The target is a universal stress protein from Halalkalicoccus jeotgali.

Target sequence: MIVAAAIDGGRSSGHLVSEAAELADALGRELHVIHVMEQADMKQGTGDVEGPDARSIKQQAKDIAADTSSATSADFTPIGLIGQPVREVIEYTKVTI

Starting antibody Fv, numbered sequentially along each chain: VH: QVQLVQSGAEVKKPGSSVKVSCKASGGTSRNNAISWVRQAPGQGLEWMGWINIRYGNTNYAQKFQGRVIITADESSNTAYMELNSLKSEDTAVYYCAKPSGYTEDGDRYSGRNGFDIWGQGTMVTVSS VL: DIVLTQTPLSLPVSLGDQASISCRSSQSLLNSRGINRLHWYLQKPGQSPKLLIYKASNRASGVPDRFSGSGSGTDFTLKISRVEAEDLGVYFCSQTLGTSPYTFGAGTKLELK

All structures and effects described here are computed predictions about the interface, and none is measured.

Step 1 makes heavy R54Y and heavy G111K, and predicted binding is weaker. In CDR-H2, R54 only grazes target D67, while Y54 gains a backbone hydrogen bond to target R11. In CDR-H3, the backbone of G111 bonds to target D75, but K111 finds no steady partner, and nearby heavy Y109 loses its backbone bond to target F76. The losses along CDR-H3 plausibly outweigh the gains. The starting design remains the baseline.

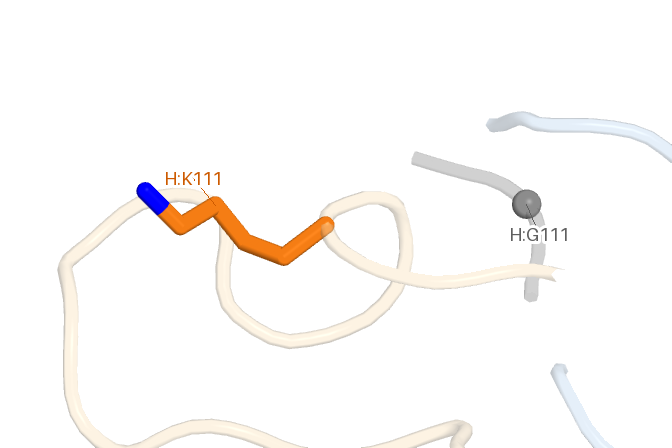
Heavy G111K, with the old side chain gray and the new one orange; target residues, blue in other close-ups, are too distant to be drawn. Only one of the repeated predictions is pictured each time, with dashes for its possible hydrogen bonds; a bond that most other predictions lack is treated as absent in the text.

Step 2 pairs heavy R30Y with heavy D107S, and computed binding goes down sharply. R30, in CDR-H1, forms a salt bridge with target D67 and bonds to the backbone of target D63, whereas D107 in CDR-H3 hardly reaches the target. The variant cannot be placed reliably, so its contacts are unknown. Tyrosine cannot supply arginine's positive charge, which may be part of the cost.

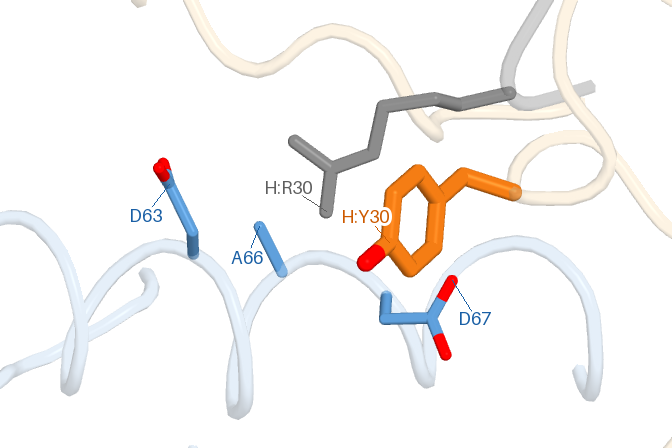
Heavy R30Y beside target D63, A66 and D67.

With heavy R54L and heavy Y55S, the step 3 design is predicted to bind much more weakly. These CDR-H2 neighbors start with unequal roles: R54 makes little contact, while Y55 lies against target G10, S13, G14 and T68. Glycines leave backbone exposed for a flat ring to cover, and serine is too small to do the same. That is a likely explanation, though the new arrangement is uncertain.

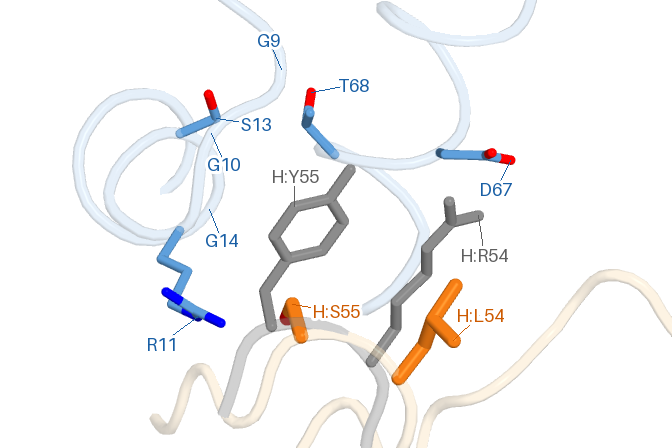
Heavy R54L and Y55S, overlaid on the baseline pose near target G10, S13, G14, D67 and T68.

Step 4 introduces heavy Y102E and heavy Y109S, and predicted binding is about the same. In the baseline, these CDR-H3 rings cover a broad patch, Y102 on target S69, S70 and F76, and Y109 on target K62, A66, F76 and P78. E102 holds no steady contact, and S109 only brushes target A74 and F76. New hydrogen bonds elsewhere, including one from light R33 to target T77, may compensate, but the contacts do not fully explain the tolerance. Neither change is kept.

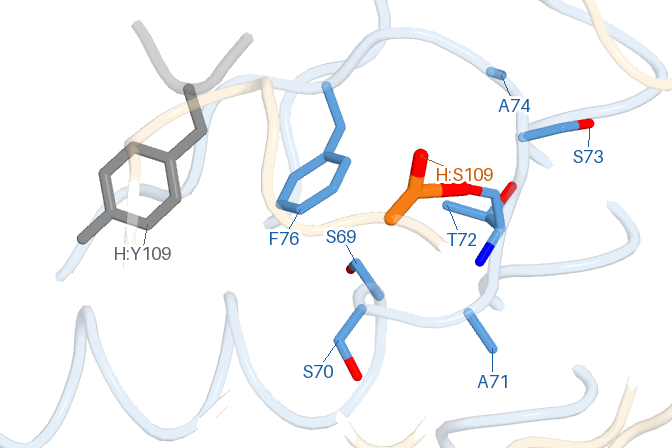
Heavy Y109S with target S69 through A74 and F76.

In step 5, heavy Y102V and light G98W make predicted binding far weaker. The backbone of light G98, in CDR-L3, bonds to target S73, and no dependable pose shows what replaces that bond. Since the heavy Y102 ring can be lost without net cost in step 4, suspicion falls on the tryptophan, which may be too bulky for the glycine's place.

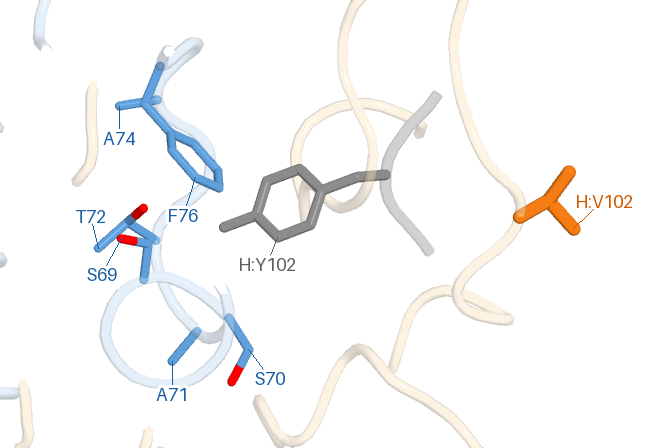
Heavy Y102V, overlaid on the baseline pose near target S69, S70 and F76.

Step 6 tries heavy N52Y with heavy D107R, and computed binding falls steeply. N52, in CDR-H2, hydrogen-bonds to target S70 and rests against target A71. A tyrosine might crowd this close approach to the helix, while arginine at heavy 107 would bring a positive charge near target K62. Both ideas are inferences, as the variant has no well-defined placement.

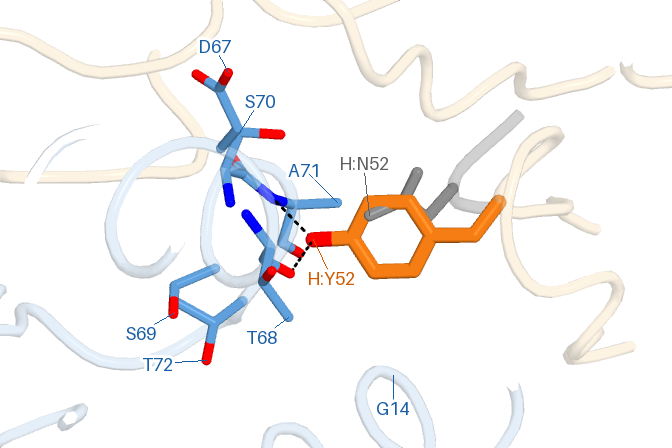
Heavy N52Y with target G14 and D67 through T72.

Heavy Y102N and heavy S110H come together in step 7, and the design is predicted to bind more weakly. The first change removes the ring lying on target S69, S70 and F76. The second puts a ring where a small CDR-H3 serine skims target D75. Lost packing or crowding could contribute, but the modelled complex is too uncertain to tell.

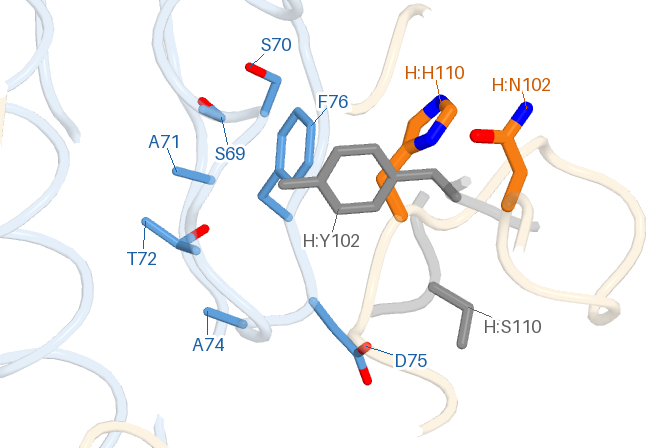
Heavy Y102N and S110H, overlaid on the baseline pose near target S69, S70, D75 and F76.

Step 8 combines heavy R30S and heavy N57Y, giving much weaker predicted binding. Serine cannot keep the salt bridge from R30 to target D67. N57, in CDR-H2, bonds to target S18 and the backbone of target G14, a geometry that the longer tyrosine is unlikely to reproduce. No trustworthy pose emerges. Both steps that replace R30 fare badly, but each carries a second change.

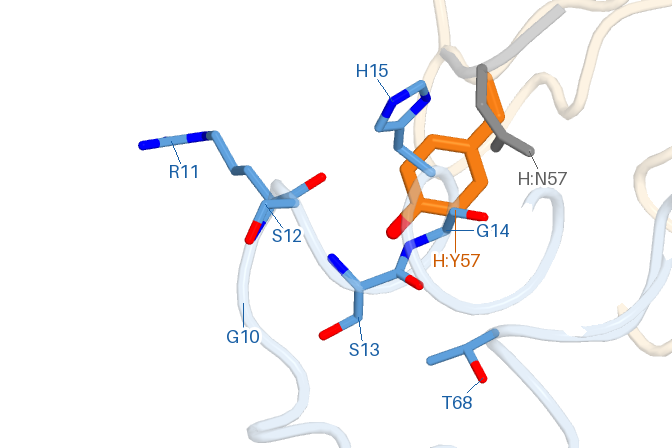
Heavy N57Y, overlaid on the baseline pose near target G10 through H15 and T68.

In step 9, the changes are heavy R108E and heavy S110R, and computed binding goes down. Both CDR-H3 residues begin at the fringe of the interface, R108 near target E30, F76 and T77, and S110 near target D75. Glutamate could be repelled by target E30, or arginine could be too large at heavy 110. With the variant's position unresolved, the contacts settle neither possibility.

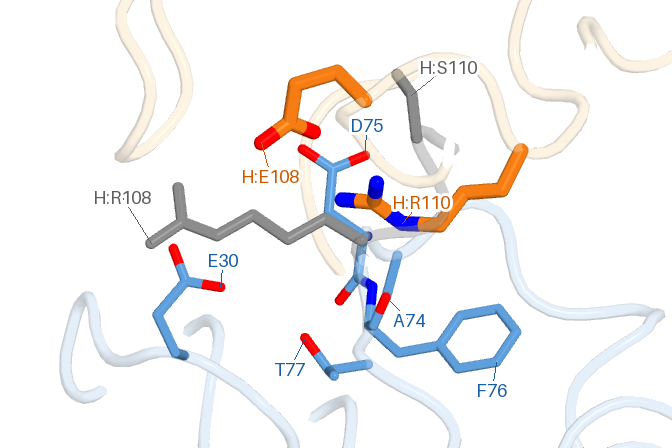
Heavy R108E and S110R, overlaid on the baseline pose near target E30 and A74 through T77.

Step 10 makes heavy A33L and heavy G111N, and predicted binding is much stronger. In CDR-H1, A33 touches target A71, whereas the longer leucine packs against target T72 and S73. G111 offers a backbone bond to target D75; N111 instead bonds through its side chain to the backbone of target T72 and A74, and through its own backbone to A74 as well.

An amide can both donate and accept hydrogen bonds, which suits an exposed loop backbone and may explain why asparagine finds partners where the lysine of step 1 does not. Heavy W50 also shifts its packing from target A71 to S73. The gain cannot be divided between the two changes, and both enter the new baseline.

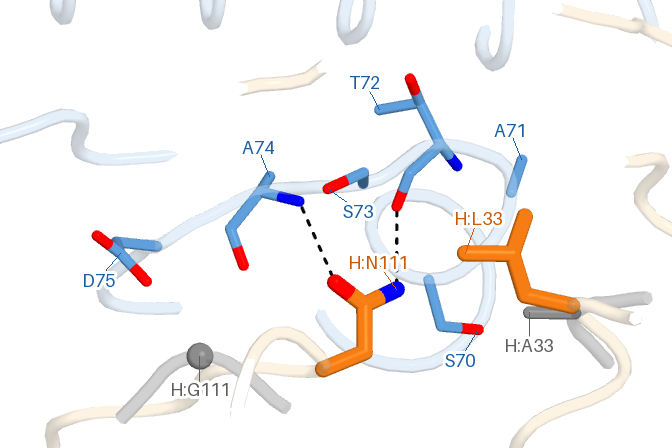
Heavy A33L and G111N with target S70 through D75.

Step 11 brings in heavy W50R and light N31R, and computed binding drops far below the new baseline. W50, in CDR-H2, lays its broad ring on target T72 and S73, and N31, in CDR-L1, hydrogen-bonds to target D75. Neither arginine can be located with confidence. Although the site is acidic, added positive charge apparently cannot make up for the shapes of the original pair.

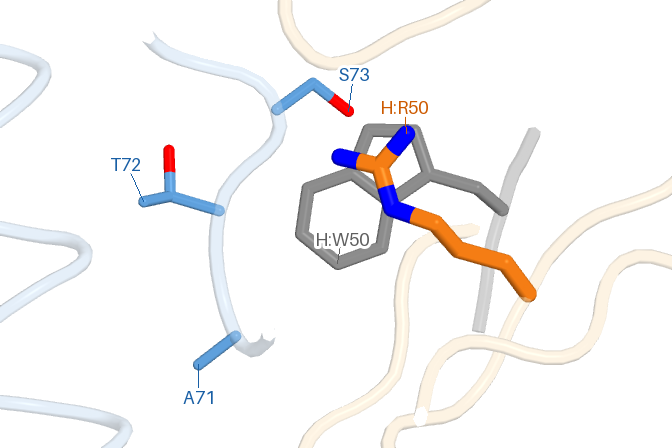
Heavy W50R beside target A71, T72 and S73.

Heavy Y102L and heavy Y109G, in step 12, leave predicted binding essentially unchanged. Y102 now packs against target A66 and S70 and bonds to target D67; leucine loses that bond but touches target S70 and F76. G109 gives up all the tyrosine's packing while keeping the backbone bond to target F76. As in step 4, the two rings seem less important than their contacts suggest. The baseline keeps its tyrosines.

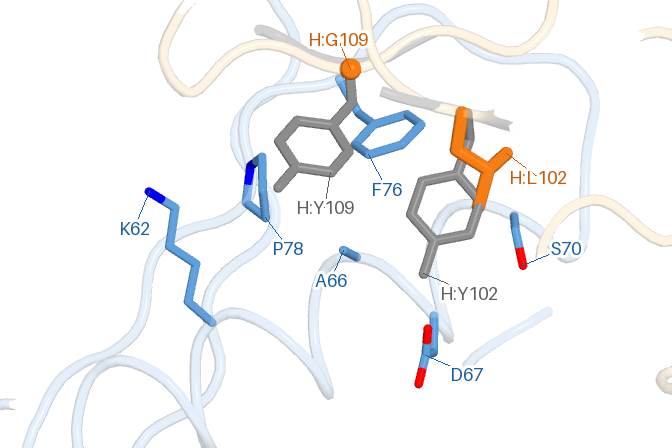
Heavy Y102L and Y109G with target K62, A66, D67, S70, F76 and P78.

Step 13 joins heavy F115L to light G98E, and the design is predicted to bind more tightly. Neither residue at heavy 115, in CDR-H3, makes steady contact with the target. Light G98 by now only grazes target D25 and S73, while E98 packs against D25. Two acids are not natural partners, so this contact alone is a poor explanation.

The benefit may be indirect: heavy R54 gains a salt bridge to target D67, heavy Y55 a hydrogen bond to the same residue, and heavy Y102 packing against target F76. Neither change is tested alone, and both are carried into the baseline.

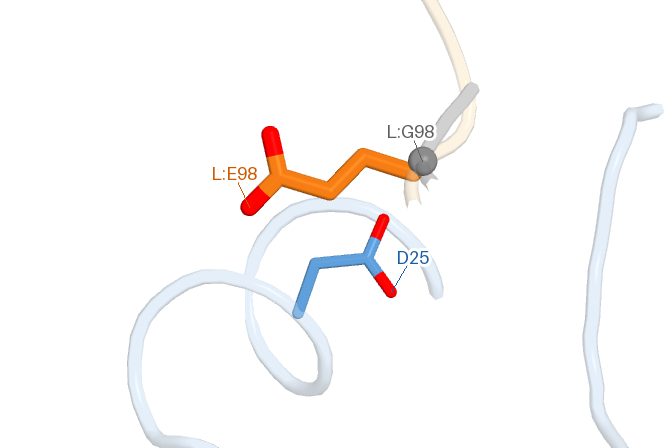
Light G98E beside target D25.

In step 14, heavy S110K and heavy R112N send computed binding down by a large margin. In this baseline, S110 hydrogen-bonds to target D75. R112, also in CDR-H3, forms salt bridges with target D25 and D75, bonds to target S73 and lies along target A74. The variant has no reliable pose, but a short, neutral asparagine is unlikely to span both acids, and the added lysine does not rescue the design.

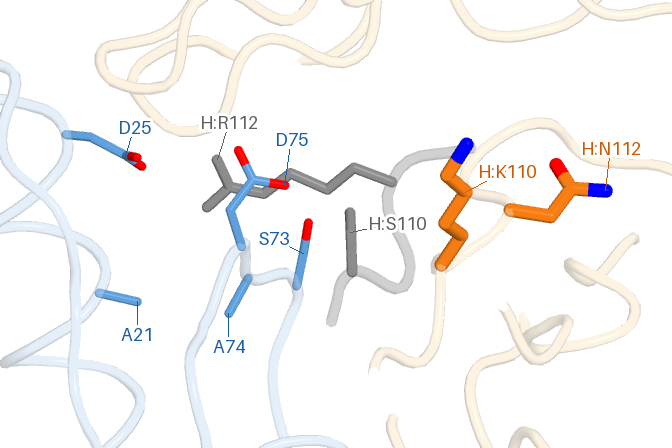
Heavy S110K and R112N, overlaid on the baseline pose near target D25, S73, A74 and D75.

Step 15 makes heavy R108Q and heavy R112Q, and predicted binding is far weaker. R108 only skims target F76 and T77, so R112 is the likelier source of the loss. Glutamine is longer than asparagine but equally unable to form salt bridges with target D25 and D75. Although the new contacts are uncertain, this step and step 14 together suggest a need for arginine's charge and reach.

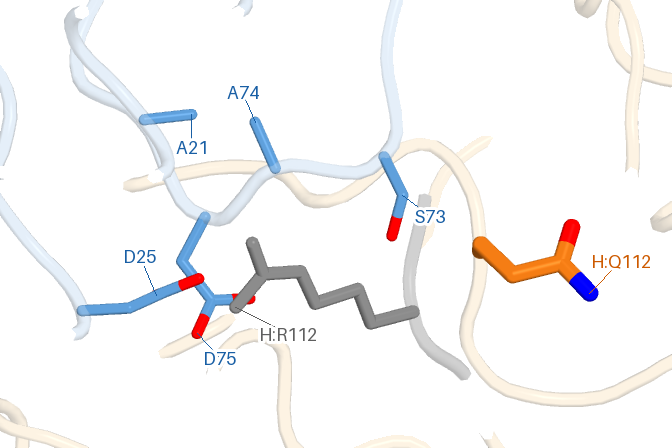
Heavy R112Q, overlaid on the baseline pose near target A21, D25, S73, A74 and D75.

With light R33K and light Y102D, the step 16 design is predicted to bind much more weakly. R33, in CDR-L1, forms a salt bridge with target E30, rests on target D75 and bonds to the backbone of target F76. Light Y102, in CDR-L3, both packs against and bonds to target S73. Lysine keeps the charge but lacks arginine's flat array of hydrogen-bond donors, and aspartate swaps a ring for a negative charge near an acidic surface. Either could be responsible, since the complex is not confidently modelled.

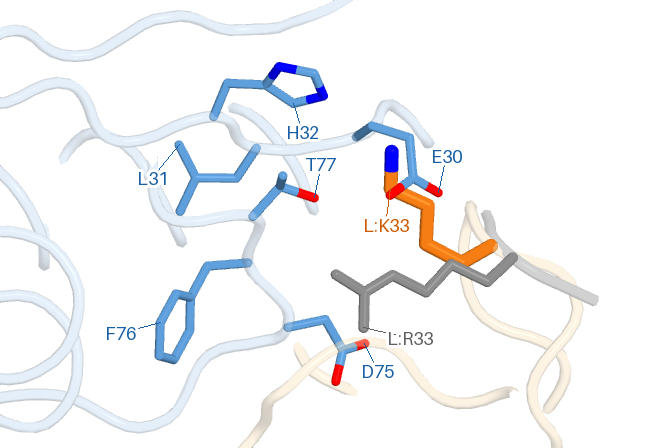
Light R33K, overlaid on the baseline pose near target E30, D75, F76 and T77.

The best design is the baseline from step 13. It carries heavy A33L, G111N and F115L with light G98E, and its predicted binding is much stronger than that of the start, with a confidently modelled interface.

Final sequence: VH: QVQLVQSGAEVKKPGSSVKVSCKASGGTSRNNLISWVRQAPGQGLEWMGWINIRYGNTNYAQKFQGRVIITADESSNTAYMELNSLKSEDTAVYYCAKPSGYTEDGDRYSNRNGLDIWGQGTMVTVSS VL: DIVLTQTPLSLPVSLGDQASISCRSSQSLLNSRGINRLHWYLQKPGQSPKLLIYKASNRASGVPDRFSGSGSGTDFTLKISRVEAEDLGVYFCSQTLETSPYTFGAGTKLELK

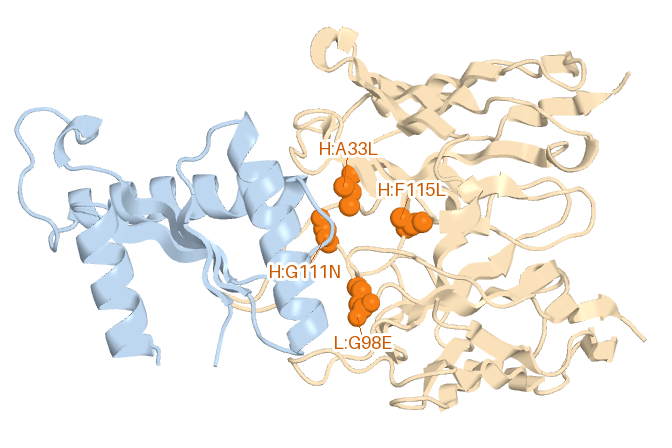
The whole final complex, with the target pale blue, the binder pale orange and side chains that differ from the start as orange spheres.

The predictions favor a binder built around the target loop from T72 to F76 and the acids beside it. Target D75 is the hub, met by heavy S110 and R112 and by light N31 and R37. Arginine appears well suited at heavy 112, where it also reaches target D25, and at light 33, where it pairs with target E30. The loop backbone takes hydrogen bonds from a short amide at heavy 111, while leucine at heavy 33 and aromatic rings at heavy 50 and light 102 cover the target's T72 and S73 segment. On the adjoining helix, heavy R54 and Y55 hold target D67, and the compact heavy N52 fits against target S70 and A71. Light E98 and heavy L115 are favored as a pair, for reasons that remain unclear.

The tyrosines at heavy 102 and 109 are more negotiable, since two different pairs of replacements leave predicted binding level. The predictions disfavor designs that neutralize heavy R112, remove the rings at heavy 50, heavy 55 or light 102, or put large aromatics at heavy 52, heavy 57 or light 98. Simply adding positive charge near the target's acids is not enough either. Because every change comes with a partner, each of these preferences for a single position remains an inference.